# Fitting a helical minibinder to a carboxymuconolactone decarboxylase family protein

This site on a bacterial carboxymuconolactone decarboxylase family protein mixes greasy side chains with polar and charged ones. The chemical problem is to cover such a surface without stripping water from groups that then find no partner. All structures here were computed, and the verdicts came from predictions rather than binding measurements.

Target sequence: MAQFDILTTDNAPEGAKQRLEAAKQQLGFVPNLYGVMATSPQHLEAYQTLAGLFEASSLTPEERNTVWLTINVEHDCHYCVPAHTGIAKSQGVRDEVIEALRENRPLPDEKLEALRQFTLKVVRQRGVVSEADTQAFFAHGYDQRTVLDVILGVSHKVMSNYVNHFAQTPVDEGFKAFAWQPRSEAAAA

Starting binder, 66 residues: DDEEARELEKELQRLRFRAIIALAMMKQNGGDGGEDTEENLEELMSLLAEMMRVAEELRRLMRRRQ

Backbone model:
Amino acid sequence: MAQFDILTTDNAPEGAKQRLEAAKQQLGFVPNLYGVMATSPQHLEAYQTLAGLFEASSLTPEERNTVWLTINVEHDCHYCVPAHTGIAKSQGVRDEVIEALRENRPLPDEKLEALRQFTLKVVRQRGVVSEADTQAFFAHGYDQRTVLDVILGVSHKVMSNYVNHFAQTPVDEGFKAFAWQPRSEAAAA
Amino acid sequence: DDEEARELEKELQRLRFRAIIALAMMKQNGGDGGEDTEENLEELMSLLAEMMRVAEELRRLMRRRQ
């Protein structure tokens, strides 16, 4: 197994150190994921930049978190599902929606469920979504901008989900209250 | 105005996130009953005070929009 270091503000490369320091100031701790990414300062920068751009998209907080958690659950990411559970709660996402997303169940609102389904298709089919499915998505009030915003969210979470699979990133203490068992592990048990 | 309000909303979200983490840490360490719990409680109280300050600033901006 390849081992990845979890770097800190003390031992990170210069190009990443300030980003880890800023995260500690803003969040109260350095997420282990950022510590793993810090070996490649450009990777950490790109990840944080994509996060900010996605948060500035046309999506509401509940829609953004729907896209994030849909991708995290579909990628079976043991780290990002707990982390984004905490983020969703902090951004006022309804507990009913968070629970449904974590359990891969349909959402209560038809429009929000259409967003979840479209996101799943983008991920599973690697962007090859039929015209019929795209028009069904538009029928719920979404548009071409939303398609691009979803793809932006996919790009953001591919970076973290893949890193977490390679590194087996340990879940931070503060996120352990939101622990989530990957489906691959549940099936083996 | 809109940019200022969005920045305050982001700050409030960061503070809420930190408060949720602090509360989660208190639950995990609740059996300790000692120094870590008191530290987490002090942090939570400080975060709540700052959240009130930011919320008051945001409310002031929202009144200007009306």
């Amino acid at each position: 197994m390849a081992q990845f270091d979890i770097l800190t503000t003390d031992n990170a490369p210069e190009g990443a150190k300030q980003r880890l320091e800023a995260a500690k100031q803003q969040l109260g701790f350095v997420p282990n994921l950022y510590g793993v990414m810090a070996t490649s300062p450009q990777h950490l920068e790109a990840y944080q930049t994509l996060a900010g751009l996605f948060e500035a998209s046309s999506l509401t907080p509940e829609e953004r978190n729907t896209v994030w958690l849909t991708i995290n659950v579909e990628h079976d990411c043991h780290y990002c599902v707990p982390a984004h559970t905490g983020i969703a709660k902090s951004q006022g996402v309804r507990d009913e929606v968070i629970e449904a997303l974590r359990e891969n169940r349909p959402l209560p609102d038809e429009k929000l469920e259409a967003l979840r389904q479209f996101t799943l298709k983008v991920v599973r089919q690697r962007g090859v979504v039929s015209e019929a499915d795209t028009q069904a998505f538009f029928a719920h009030g979404y548009d071409q901008r939303t398609v691009l915003d979803v793809i932006l969210g996919v790009s953001h979470k591919v970076m973290s989900n893949y890193v977490n699979h390679f590194a087996q990133t340990p879940v931070d203490e503060g996120f352990k209250a939101f622990a989530w068992q990957p489906r691959s592990e549940a099936a083996a048990a | 105005d809109d940019e200022e309000a969005r920045e305050l909303e982001k700050e409030l979200q960061r503070l809420r996130f930190r408060a949720i983490i602090a509360l989660a840490m208190m639950k995990q360490n609740g059996g300790d009953g000692g120094e870590d719990t008191e530290e987490n409680l002090e942090e939570l109280m400080s975060l709540l005070a700052e959240m009130m300050r930011v919320a008051e600033e945001l409310r002031r901006l929202m009144r200007r929009r009306q």

Every change was made to the binder, and each step was compared with the parent, the best design up to that point.

## 1. Q13F, F17L, M52A

With Q13F, F17L and M52A, the design was predicted to bind much more tightly and became the parent. On the binder's first helix, Gln13 had only grazed the target, whereas Phe13 rested against target Gln91. Leu17 kept Phe17's contacts with target Gly86, Ile87, Ser90 and Phe175 but lost Leu27. Position 52, on the second helix, had no lasting contact either way. Better packing at 13 or 17 was plausible, but no change was isolated.

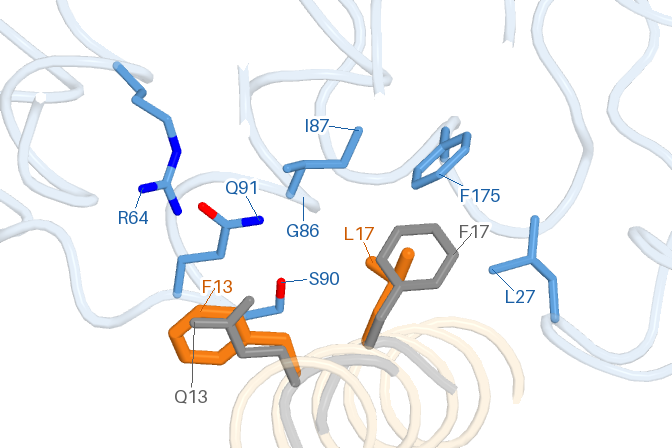
F17L and Q13F, old side chains gray and new ones orange, with target residues including Ile87, Gln91 and Phe175 in blue. In every panel, a dashed line is a polar contact in that particular model; some don't hold up in repeat predictions, and the text doesn't count them.

## 2. F13G, R16M, L17M

Combining F13G, R16M and L17M gave much weaker predicted binding, with no reliable placement on the target. Glycine removed the ring that had met target Gln91 and may have loosened the helix. The methionines replaced two side chains that had both leaned on target Ser90.

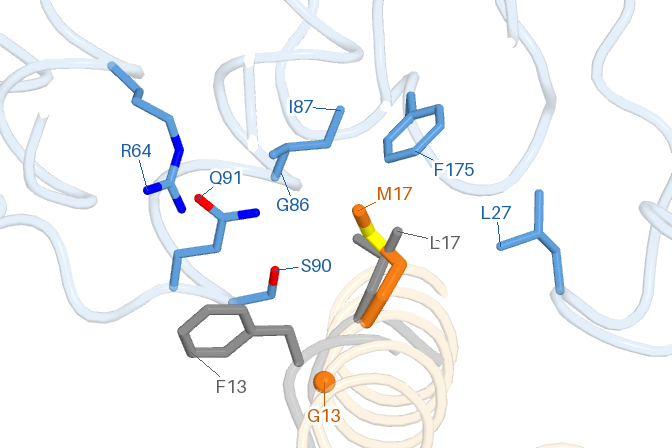
L17M and F13G near target Ile87, Ser90, Gln91 and Phe175.

## 3. R14F, L17M, R18Y

The R14F, L17M and R18Y variant was predicted to bind far more weakly. The parent's Arg14 and Arg18 had lain against target Gln26 and Leu27, respectively. Rigid rings may have fitted worse than flexible arginines, but without a trustworthy complex, Met17 was equally suspect.

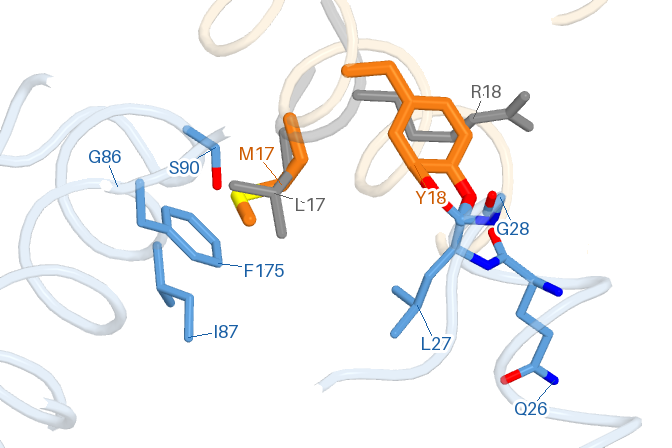
L17M and R18Y with target Gln26, Leu27, Ile87 and Phe175.

## 4. I21A

I21A alone made predicted binding much weaker and left the binder's position uncertain. Its Ile21 had touched target Phe29, Gly174 and Phe175. Alanine's lone methyl group was probably too small to fill the space beside those two rings.

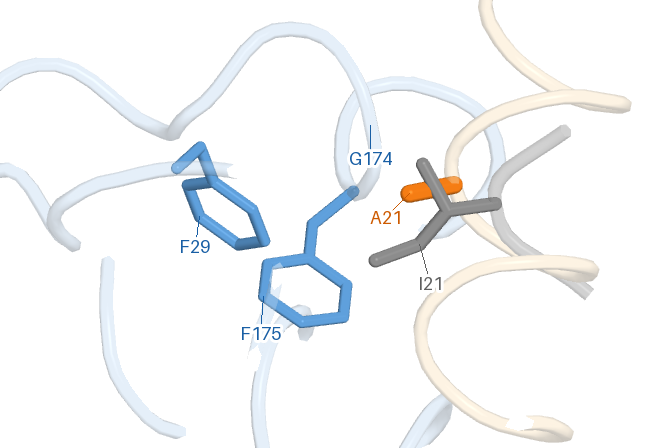
I21A beside target Phe29, Gly174 and Phe175.

## 5. R14S, L17M, M25N

After R14S, L17M and M25N, the binder was expected to bind much more weakly, and no dependable complex emerged. Shorter polar residues may have lost the packing of Arg14 on target Gln26 and of Met25 on target Glu173 and Gly174. L17M again accompanied a loss, though never by itself.

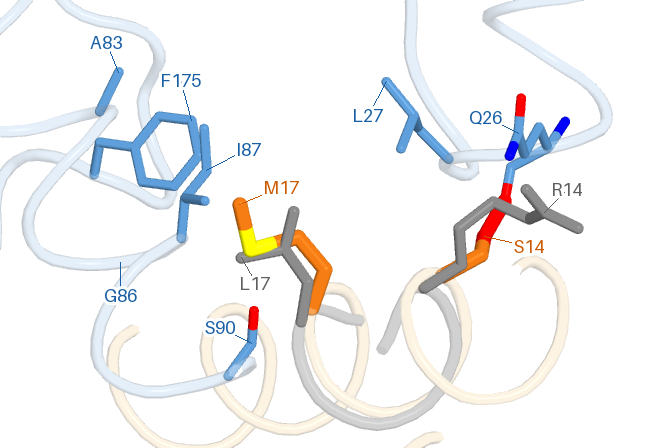
L17M and R14S with target Gln26, Ile87, Ser90 and Phe175.

## 6. L17I, R18L, A24G

Together, L17I, R18L and A24G sharply weakened predicted binding, leaving no convincing pose. Isoleucine branches closer to the backbone than leucine, which may have suited target Ile87, Ser90 and Phe175 poorly. The binder also gave up Arg18, which had met target Leu27, and Ala24, which had brushed target Gly174 and Ala177.

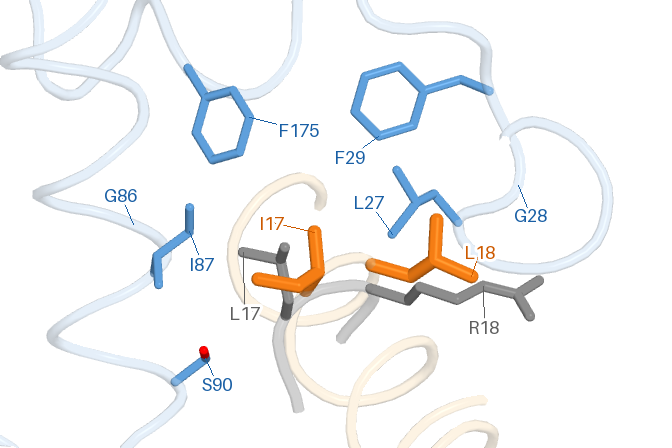
L17I and R18L near target Leu27, Ile87, Ser90 and Phe175.

## 7. A24G

With only A24G, the design was predicted to bind more tightly and became the parent. Gly24 just skimmed target Glu173 and Gly174, but contacts shifted elsewhere. Binder Arg14 gained hydrogen bonds to the backbone and side chain of target Gln26, and binder Gln28 traded a hydrogen bond to target Glu173's backbone for packing on Lys176. Binder Leu17 and Ile21 lost touch with target Gly86 and Gly174, respectively.

Removing the methyl group perhaps let the helix settle differently. The result also pointed to L17I, R18L or both as the trouble in step 6.

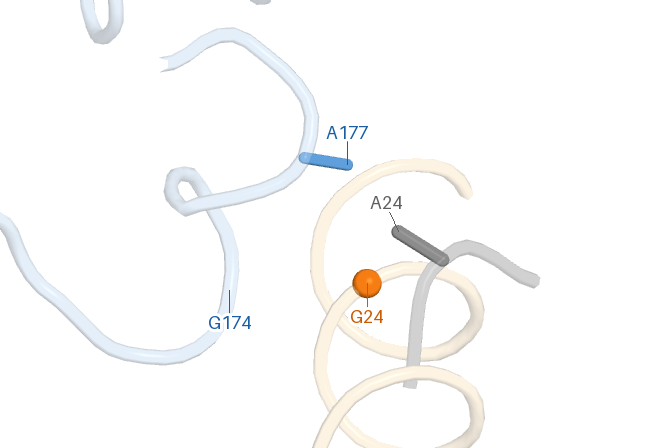
A24G opposite target Gly174 and Ala177.

## 8. R18M, I21V, A22V, N40L

Tighter binding was predicted for R18M, I21V, A22V and N40L, and all four were carried forward. Met18 kept the contact with target Leu27, a natural partner for a nonpolar chain, but dropped Gln26. Val21 still reached target Phe29 and Phe175. Binder positions 22 and 40 made no persistent contact, and Arg14 lost its hydrogen bond to the target Gln26 side chain. These contacts did not clearly explain the gain.

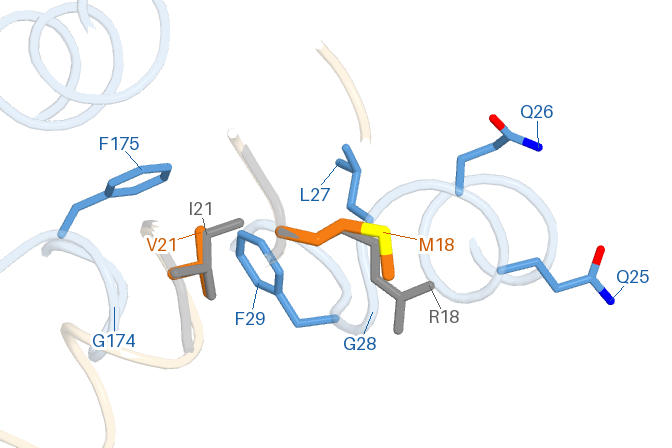
I21V and R18M with target Gln26, Leu27, Phe29 and Phe175.

## 9. F13Y, R14K, R16Y, I20V

The design carrying F13Y, R14K, R16Y and I20V was predicted to bind far more weakly and could not be placed reliably. In the parent, Phe13 had met target Pro61 and Gln91, Arg14 had bonded to target Gln26, and Arg16 had touched target Ser90. Ile20 had spanned target Lys89, Ser90 and Phe178, where valine may have fallen short, but any of the four could have been responsible.

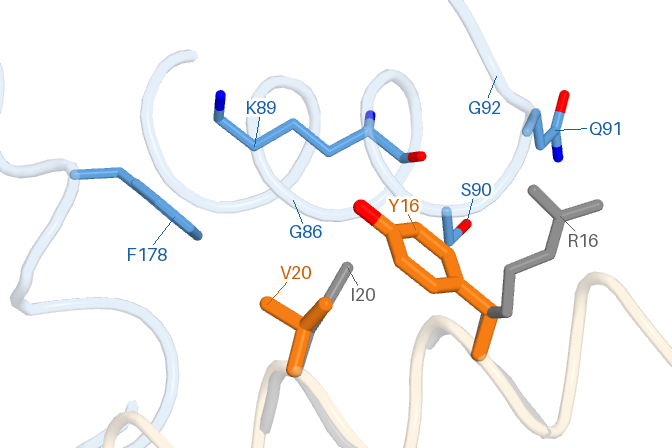
I20V and R16Y laid onto the parent's pose, near target Lys89, Ser90 and Phe178.

## 10. F13W, R16A

F13W with R16A was predicted to bind more weakly. Trp13 still lay against target Pro61 and Gln91, and Ala16 still touched target Ser90. The unchanged partners left the loss unexplained, although a bulkier ring or a shorter side chain could have fitted them less well.

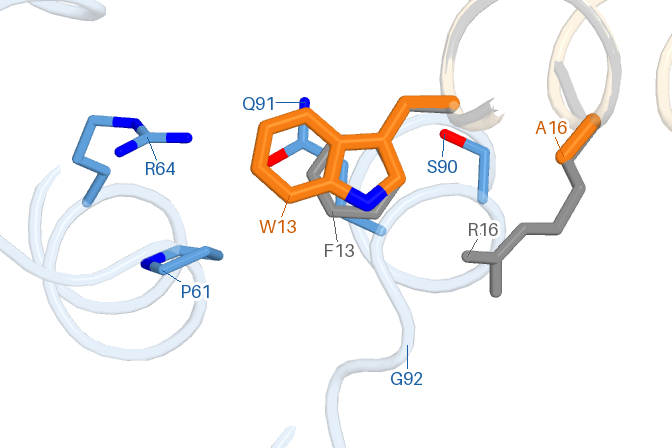
F13W and R16A beside target Pro61, Ser90 and Gln91.

## 11. R14Y, R16H, L17A

Predicted binding fell steeply with R14Y, R16H and L17A, and the bound arrangement became uncertain. Alanine probably could not replace Leu17 against target Ile87, Ser90 and Phe175. Losing the arginines that had met target Gln26 and Ser90 may also have mattered.

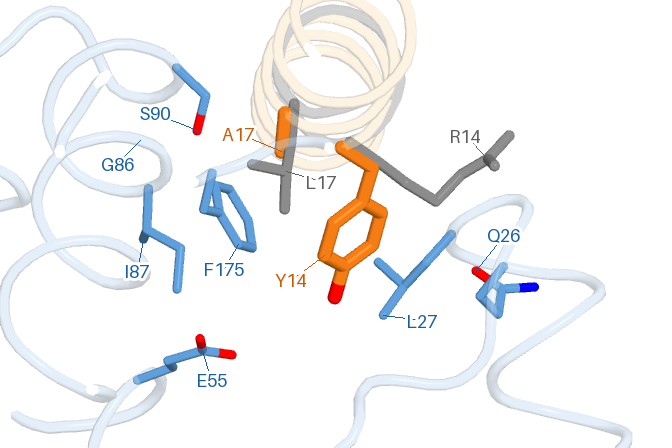
L17A and R14Y superimposed on the parent's pose, with target Gln26, Ile87 and Phe175.

## 12. R14Y, R16Y, M18S, M25R

The set R14Y, R16Y, M18S and M25R was modelled as binding much more weakly, without a credible pose. It removed those same arginines and the methionines that had packed against target Leu27 and Glu173. Any attraction between the new Arg25 and target Glu173 was apparently too little to compensate.

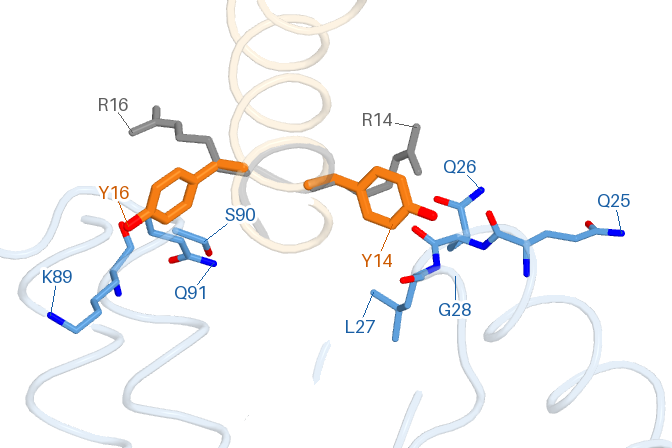
R14Y and R16Y placed on the parent's pose, near target Gln26, Leu27 and Ser90.

## 13. V21K

A single change, V21K, left the design predicted to bind far more weakly. No reliable complex was obtained, but lysine would likely have pushed a long, charged chain against target Phe29 and Phe175. Together with step 4, this suggested that position 21 needed moderate nonpolar bulk.

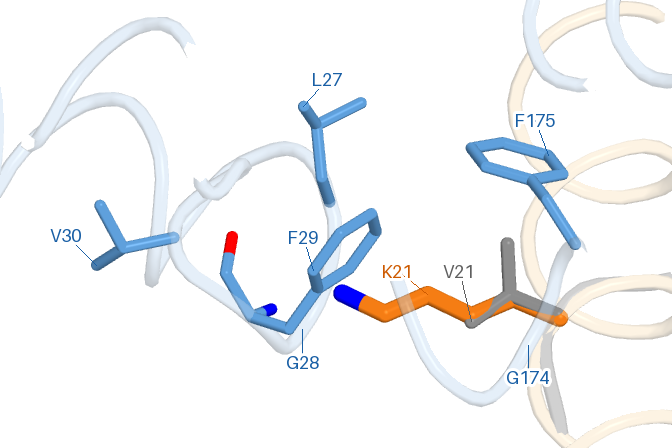
V21K overlaid on the parent's pose, beside target Phe29, Gly174 and Phe175.

## 14. L17D

For L17D, the prediction was much weaker binding, with no well-defined placement. Leu17 had nestled against target Ile87, Ser90 and Phe175. Aspartate there would probably have sacrificed hydrophobic packing and buried a charge with no positive partner.

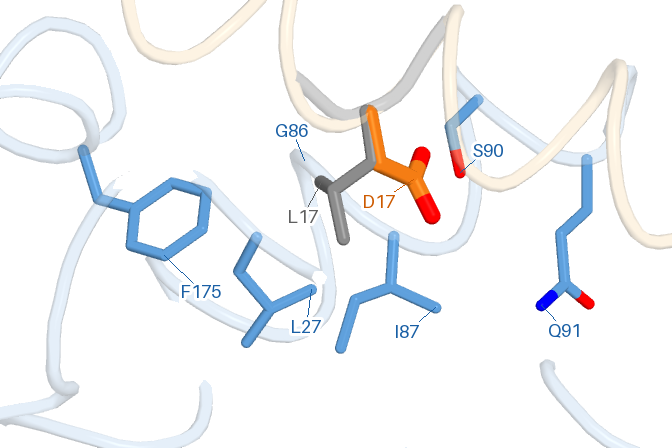
L17D mapped onto the parent's pose, with target Ile87, Ser90 and Phe175.

## 15. L8V, N29R

L8V and N29R produced a design predicted to bind more tightly, which became the parent. Asn29 had made no stable contact, whereas Arg29 formed a salt bridge with target Glu173. Binder Arg16 also gained a hydrogen bond to the backbone of target Ser90. Position 8 had no steady partner, so the new charge pair was the likelier cause, though it was not tested alone.

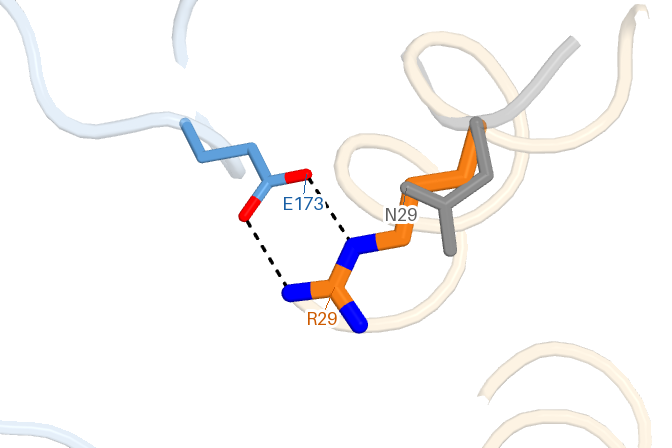
N29R and target Glu173.

## 16. E35A, D36E, M45R

E35A, D36E and M45R left predicted binding essentially unchanged, so the parent was kept. These positions, in the binder's loop and second helix, had no sustained target contact before or after, which probably explained the indifference.

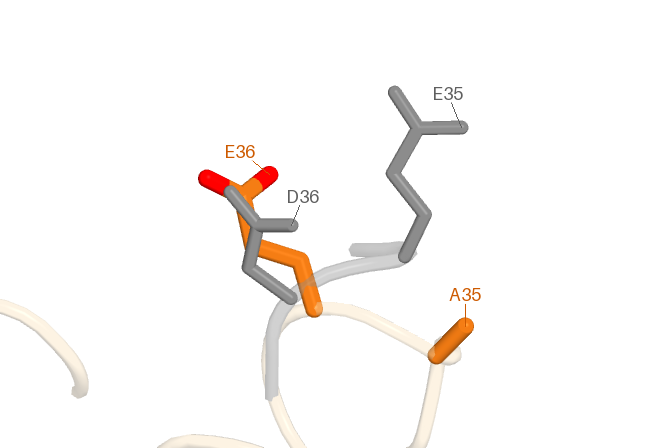
E35A and D36E, with the old binder laid onto the new pose and no target residue near enough to draw.

## What the predictions favored

The best design came from step 15 and was predicted to bind much more tightly than the start. It carried L8V, Q13F, F17L, R18M, I21V, A22V, A24G, N29R, N40L and M52A.

Final sequence: DDEEAREVEKELFRLRLMAIVVLGMMKQRGGDGGEDTEELLEELMSLLAEMARVAEELRRLMRRRQ

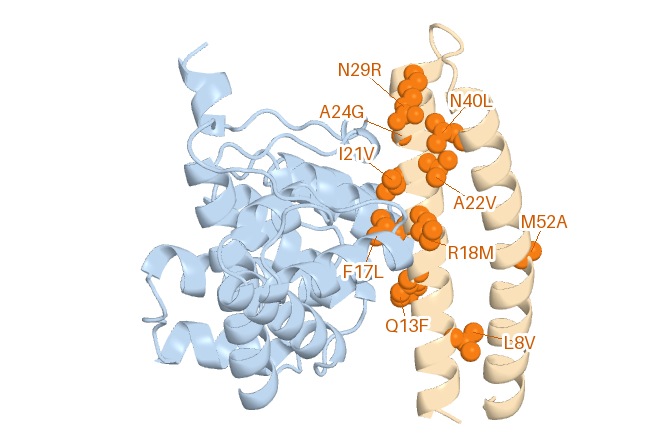
The final complex, target pale blue and binder pale orange, with side chains that differ from the start as orange spheres.

The predictions favored a nonpolar stripe on the binder's first helix: leucine at 17 against target Ile87 and Phe175, and valine or isoleucine at 21 against target Phe29 and Phe175. Single changes supported these two positions most directly. Phe13 on target Pro61 and Gln91, Met18 on target Leu27 and Ile20 on target Phe178 extended the stripe, and glycine was preferred to alanine at 24.

Around it, the favored design used long side chains to reach polar groups. Binder Arg14 and Arg16 hydrogen-bonded to target Gln26 and Ser90, respectively, while Met25 and Gln28 packed on target Glu173 and Arg29 paired with its charge.

The clearest things to avoid were aspartate at 17 and lysine or alanine at 21. Every variant that replaced Arg14 or Arg16 was also predicted to bind more weakly, though always alongside other changes.